# Fitting a nanobody to a lupin cystatin

A surface that mixes greasy and polar groups poses two problems at once: a binder must cover the hydrophobic side chains while replacing the hydrogen bonds that buried polar atoms once made with water. Here that surface spans helix, strands and loops of a cystatin domain-containing protein from Lupinus luteus.

The target, possibly one domain of the full protein: MAASFSVFVPIDHTDPSVREFATFAVAKHNRDSRQNLKFESVVKAEMKEADFPIYRIGLTAKNGDAVNNYETTNLETL

The starting nanobody: QVQLQESGGGLVQAGGSLRLSCAASGGTSGLLGMGWFRQAPGKEREFVAASFVITGRTYYADSVRGRFTISRDNAKNTVYLEMNSLKPEDTAVYYCAAYVVTLTTTPRGELETFWGQGTQVTVSS

Backbone model:
Amino acid sequence: MAASFSVFVPIDHTDPSVREFATFAVAKHNRDSRQNLKFESVVKAEMKEADFPIYRIGLTAKNGDAVNNYETTNLETL
Amino acid sequence: QVQLQESGGGLVQAGGSLRLSCAASGGTSGLLGMGWFRQAPGKEREFVAASFVITGRTYYADSVRGRFTISRDNAKNTVYLEMNSLKPEDTAVYYCAAYVVTLTTTPRGELETFWGQGTQVTVSS
């Protein structure tokens, strides 16, 4: 069996499932680092076909008054 | 950090059944899913099955579809692999995997994955 590699390709970042994963990632980050980031928006989303779909999501969140860019690699959207 | 404990491996006759378990503990907030990989002697580790927390969806390698069933106990962060109609080709060390979400300011490009120590499954003809 030969290993296959996929590449990330863009997908619709306005999909509600993508937003759900983004908010999950921010919430987990807040718990782990004792921060209080406020999720703002998804700015890009990409998907790679592997043994299962893998999503790479770019998002913004507020840290106080500052809006910063973040990335999360997640699994399947709803 | 996530710790994984596999159990349920052993020796079984071809056509038989086994049930593997893997319990995740520590660092389980942000758990996206759990799954199973296997590695036979002299071969690369290969995907077997995965089950995801949010969607409840399951995925199987073609070689095991219809014979193996993955399931989860959400309350216990435990995944099970019910293996039926076992073949000698299924002989391998079976590894539990856990997938955990991360948030970074720099691109990573890959899932954060934690591995168990593995459990031996041997199917004799």

All structures and effects on binding are computed, reflecting a prediction model's judgment of the interface rather than a measurement. Numbering runs sequentially along each chain, with no antibody scheme. Each step mutates the best design so far and is compared with it.

## The CDR3 loop along the target strand

Problem: Binder T105 rests on target Y70, while binder T106 and G109 graze target E71, the glycine also skimming nearby residues. What does T105P/T106S/G109A do?

Solution: Computed binding goes up, and all three mutations are kept. Binder A109 presses against target E71 and hydrogen-bonds to it through its backbone, while P105 and S106 make only light contact. Proline and alanine may stiffen the loop, but their contributions cannot be separated.

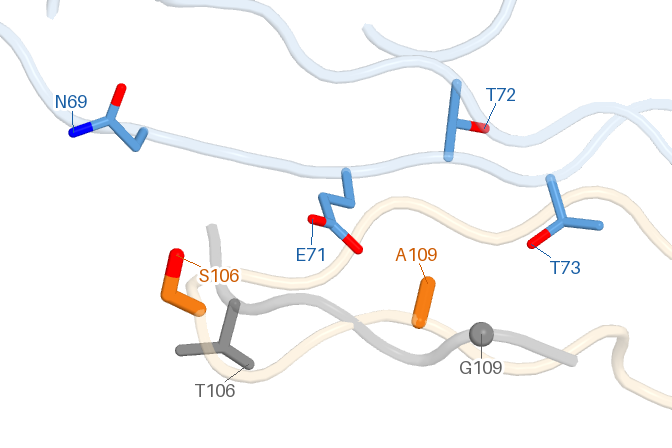
G109A and T106S near target N69 and E71, with the old binder overlaid on the new pose (old side chains gray, new orange, target residues blue). Throughout, dashed lines are the polar contacts of just the one model drawn; the discussion ignores those that don't recur across predictions.

Problem: Binder T104 shares a backbone-to-backbone hydrogen bond with target E71. How does T104I fare?

Solution: It ranks far worse, with no reliable placement on the target. The bond needs no particular side chain, so perhaps threonine's hydroxyl or smaller size supports the loop's shape.

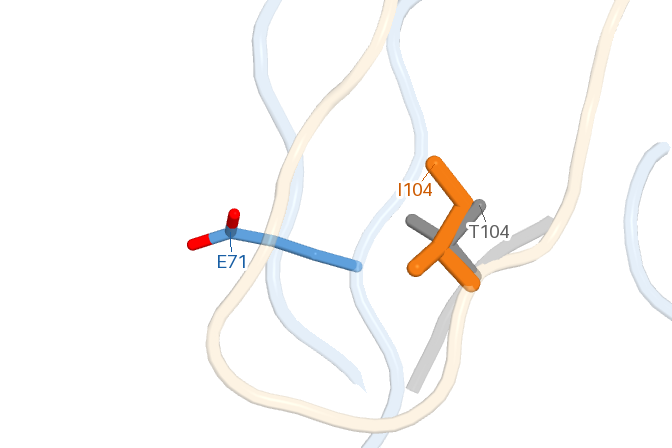
T104I beside target E71.

Problem: Binder L111 lies against target F52, I54 and L75. What follows from L111T?

Solution: Computed binding drops sharply. Threonine touches target T73 and L75 but loses F52 and I54, and an added hydrogen bond from binder T104 to target E71 does not compensate. This greasy patch probably needs leucine's reach.

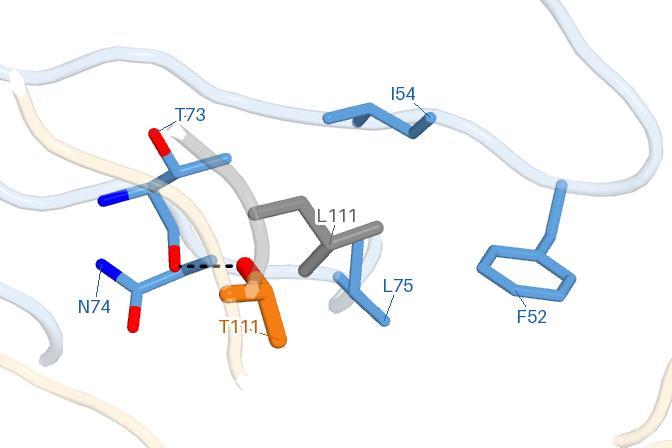
L111T among target F52, I54, T73 and L75.

## CDR2 and the patch around target F52

Problem: The binder's own F52 contacts target F52, L75 and E76. What happens with F52S?

Solution: The design ranks better, and serine stays. It only brushes target L75 and E76, and binder L32 and L111 also lose contact with target L75. Lost contacts do not explain the gain, though the ring may have crowded the interface.

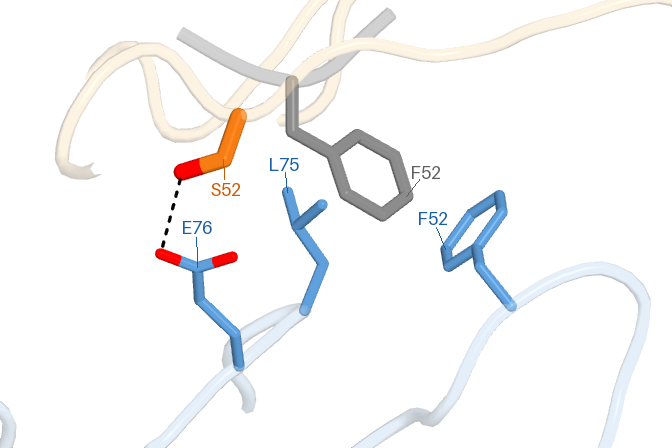
Binder F52S facing target F52, L75 and E76.

Problem: Binder Y99, in CDR3, leans on target F52 and L75. Where does Y99Q rank?

Solution: Far worse, and the model cannot place the binder with confidence. Glutamine probably cannot replace a broad aromatic face against these hydrophobic residues.

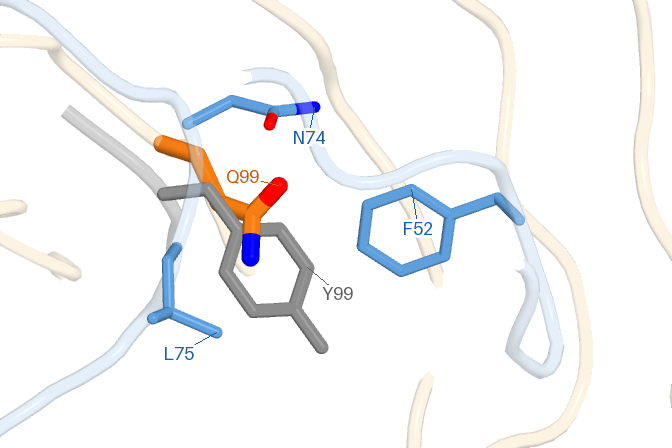
Y99Q near target F52 and L75.

Problem: With F52S in place, binder L111 contacts target F52, I54 and T73. What does L111T do in this setting?

Solution: Computed binding again falls steeply, this time without a dependable pose. Seeing the loss in both backgrounds strengthens the case for a longer hydrophobic side chain.

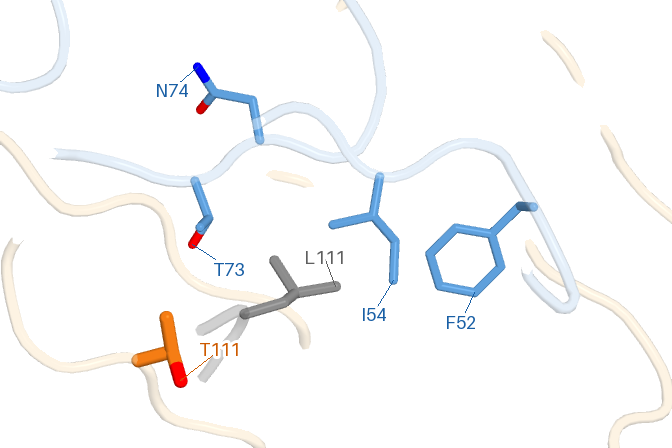
L111T overlaid on the earlier design's pose, near target F52, I54 and T73.

## Across the three binding loops

Problem: Binder V100, in CDR3, has no consistent contact with the target. Does V100Q matter?

Solution: It ranks worse. Glutamine makes no consistent contact either, so the cause may lie within the nanobody, where valine could help shape the loop.

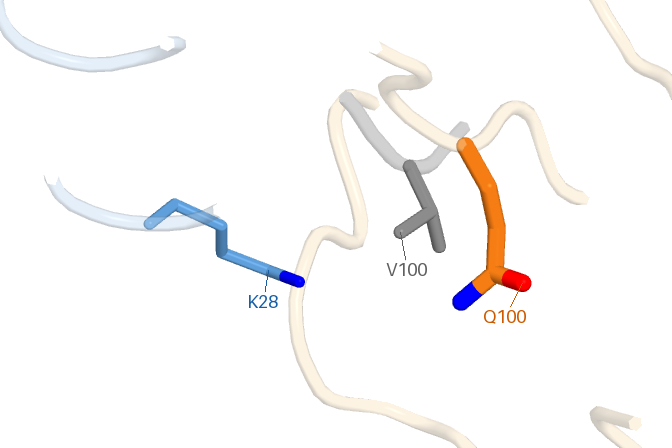
V100Q with target K28.

Problem: In CDR1, binder L32 sits against target N74. What comes of L32I?

Solution: Computed binding goes down a long way, although isoleucine touches both target N74 and L75. The contacts offer no explanation; the position may depend on leucine's particular shape.

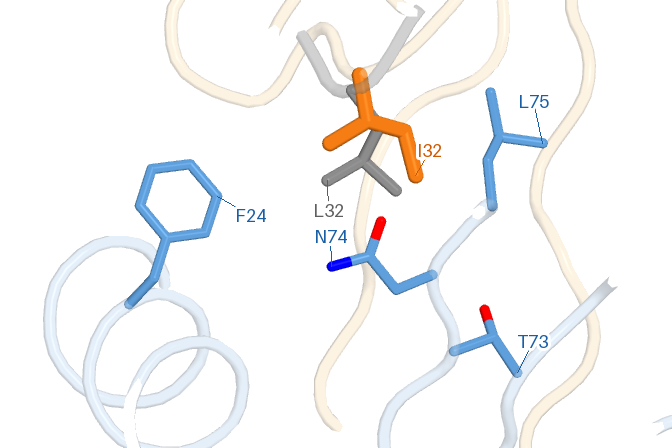
L32I near target F24, N74 and L75.

Problem: Binder G33 and S52 skim target L75, the serine also brushing target E76, and binder R108's backbone bonds to target E71. How does G33F/S52G/R108L compare?

Solution: It ranks far worse and yields no trustworthy complex. A ring replacing glycine could cause crowding, but any of the mutations might be responsible.

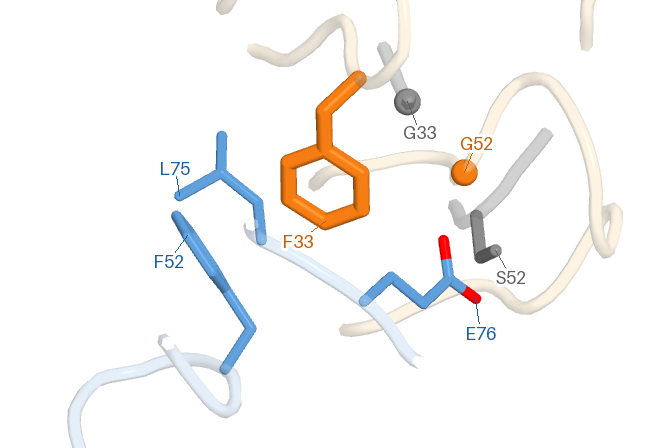
G33F and S52G near target F52, L75 and E76.

Problem: Binder R57, in CDR2, lightly touches target E76. What is the effect of R57K?

Solution: Computed binding is essentially unchanged, so arginine remains. Lysine keeps the positive charge and the glancing contact, which probably makes the two interchangeable here.

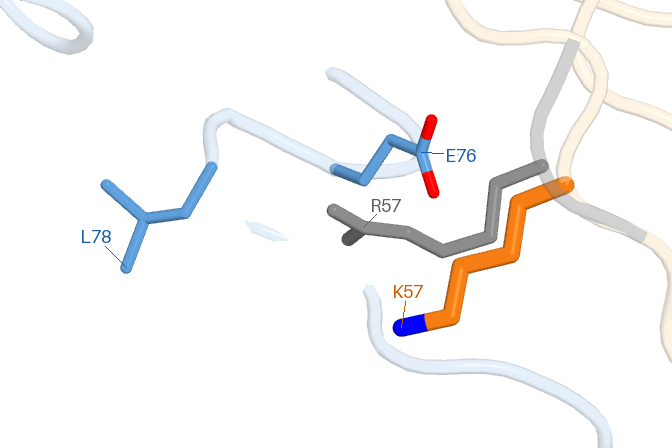
R57K near target E76 and L78.

Problem: Binder A109 nestles against target E71 and bonds to it through its backbone. What does A109L bring?

Solution: A large fall in computed binding, with no well-defined pose. Both glycine and alanine are accommodated here, which suggests that the loop passes too close to the target for leucine.

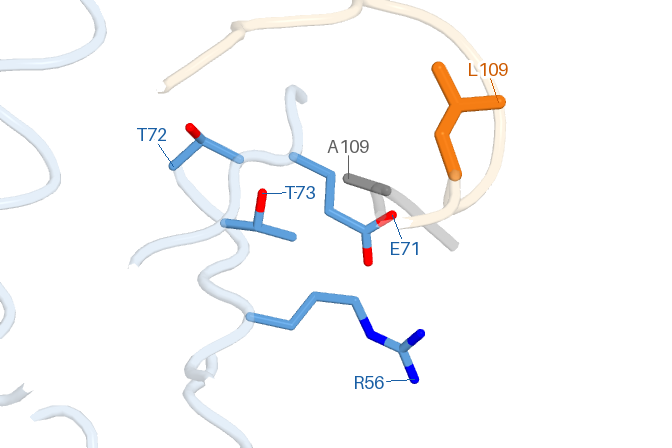
A109L beside target R56, E71 and T73.

## Around the target's glutamates

Problem: Binder T55, in CDR2, touches and hydrogen-bonds to target E76. How does T55S turn out?

Solution: It ranks better and is carried forward. Serine keeps the hydrogen bond but sheds the packing, while binder Y59 loses its bond to the same glutamate. Removing a methyl group may let target E76 settle more comfortably, though the contacts alone do not show why.

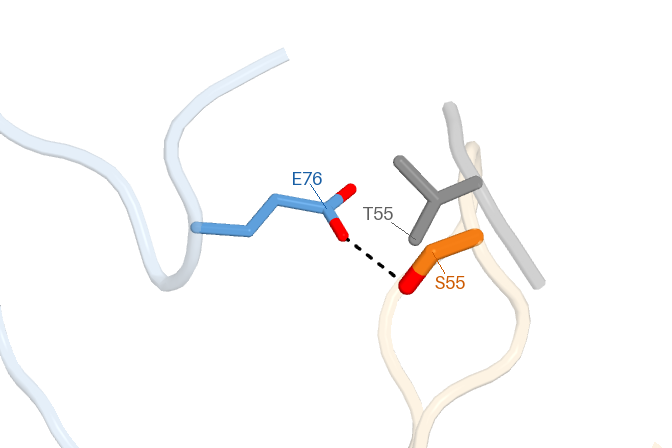
T55S beside target E76.

Problem: Binder R108 now only grazes target R56 and E71. What changes with R108G?

Solution: Computed binding rises, and glycine is kept. Its backbone hydrogen-bonds to target E71, and binder L111 gains contact with target N74. Glycine may ease the turn, or removing a positive charge near target R56 may help.

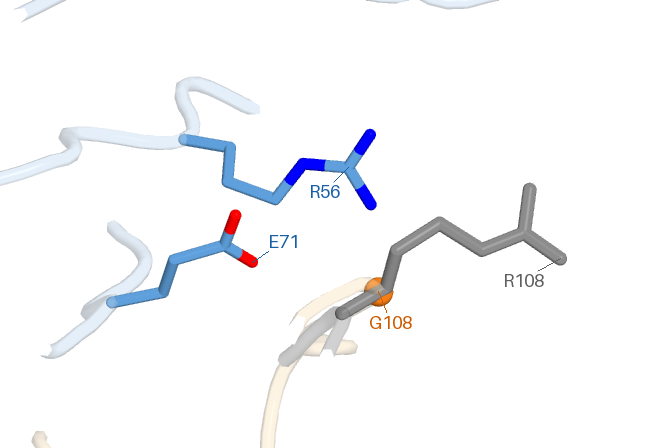
R108G near target R56 and E71.

## The helix face and the neighboring loop

Problem: Binder G30 brushes target F24 and K28, binder L103 sits among target V26, H29, L59 and Y70, and binder E112 skims target T73. What does G30N/L103F/E112D do?

Solution: The design ranks worse. Asparagine meets target K28, phenylalanine adds target A25 and L37, and aspartate has no steady partner. Binder T102 gains hydrogen bonds to target T73, but binder S52 and I54 lose theirs to target E76, and binder T104 loses packing against target E71. The binder may have shifted at CDR2's expense, though no single mutation can be blamed.

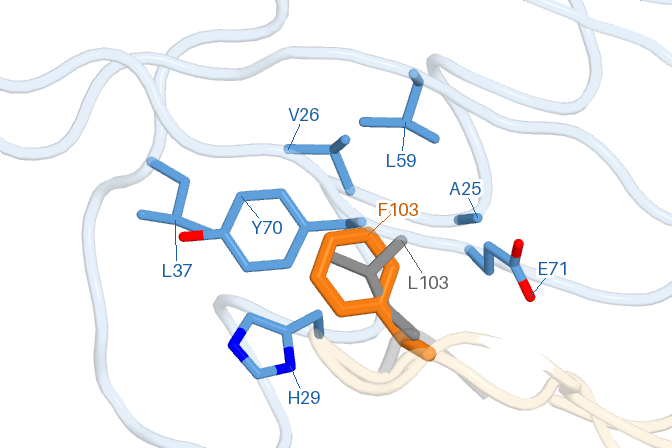
L103F among target A25, V26, H29, L37, L59 and Y70.

Problem: Binder L32 now contacts target F21 and N74. How does L32W fare?

Solution: Computed binding is much lower. Tryptophan adds target F24, but binder I54 loses its backbone bond to target E76. Together with L32I, this suggests that leucine's fit matters more than extra contact.

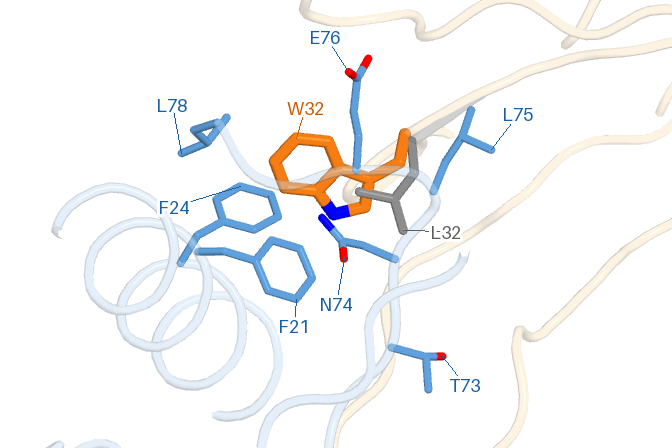
L32W near target F21, F24, N74 and E76.

Problem: Binder L103 occupies the pocket formed by target V26, H29, L59 and Y70. What follows from L103G?

Solution: The variant ranks far worse, and its placement becomes uncertain. Glycine presumably leaves the pocket empty and loosens CDR3.

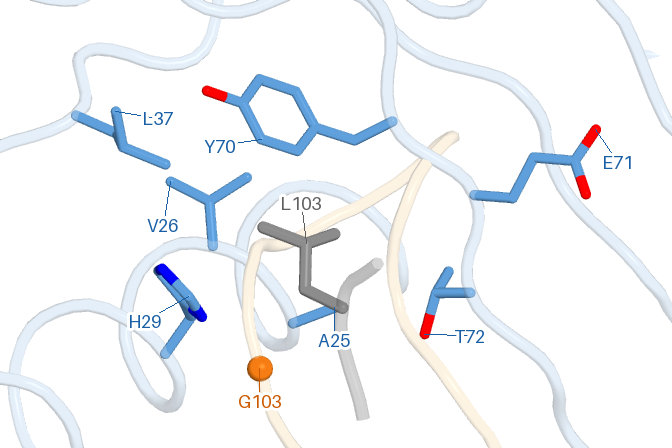
L103G overlaid on the earlier design's pose, near target V26, H29 and Y70.

Problem: Binder I54 hydrogen-bonds to target E76 through its backbone. Where does I54M rank?

Solution: About level, so isoleucine stays. Methionine preserves the bond and reaches target L78, suggesting that the backbone matters more here than the added contact.

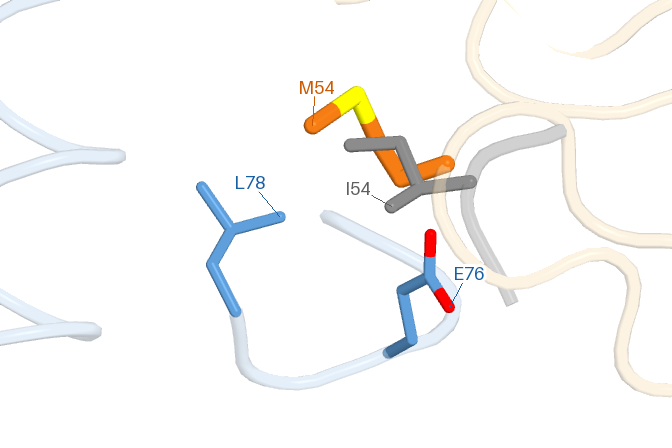
Binder I54M beside target E76 and L78.

## The assembled interface

The best design overall carries F52S/T55S/T105P/T106S/R108G/G109A. It ranks far better than the start, and its interface is predicted with confidence.

Its sequence: QVQLQESGGGLVQAGGSLRLSCAASGGTSGLLGMGWFRQAPGKEREFVAASSVISGRTYYADSVRGRFTISRDNAKNTVYLEMNSLKPEDTAVYYCAAYVVTLTPSPGAELETFWGQGTQVTVSS

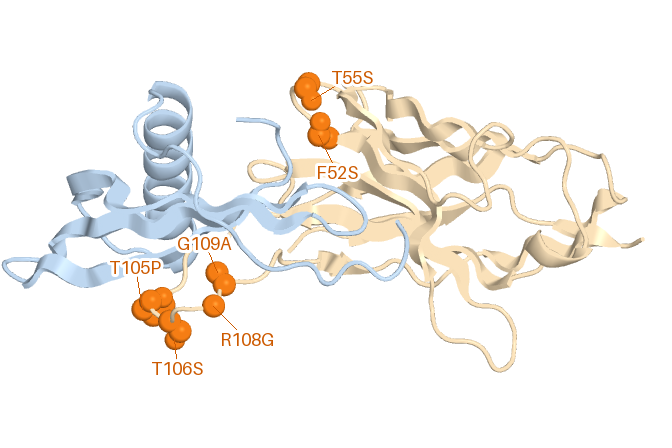
The final complex, with the target pale blue, the binder pale orange and the mutated side chains as orange spheres.

## What this target wants from a binder

The predictions favor well-fitted hydrophobic side chains in CDR3: leucine at 103 for the pocket beside the target helix, and tyrosine at 99 and leucine at 111 around target F52. In CDR1, they favor leucine at 32, against target F21 and N74. Binder V101 on the helix and binder F47, A50 and Y59 around target F52 also contribute contacts, but are untested.

Near the target's glutamates, they favor small residues. Binder S52 and S55 join the CDR2 backbone in hydrogen-bonding to target E76, while binder T104, G108 and A109 present their backbones to target E71.

They disfavor shrinking the hydrophobic anchors or making them polar, placing glutamine at 100, and adding greasy bulk at 104 or 109. Extra contact alone is a poor guide: both replacements for binder L32 touch more of the target, yet computed binding falls sharply.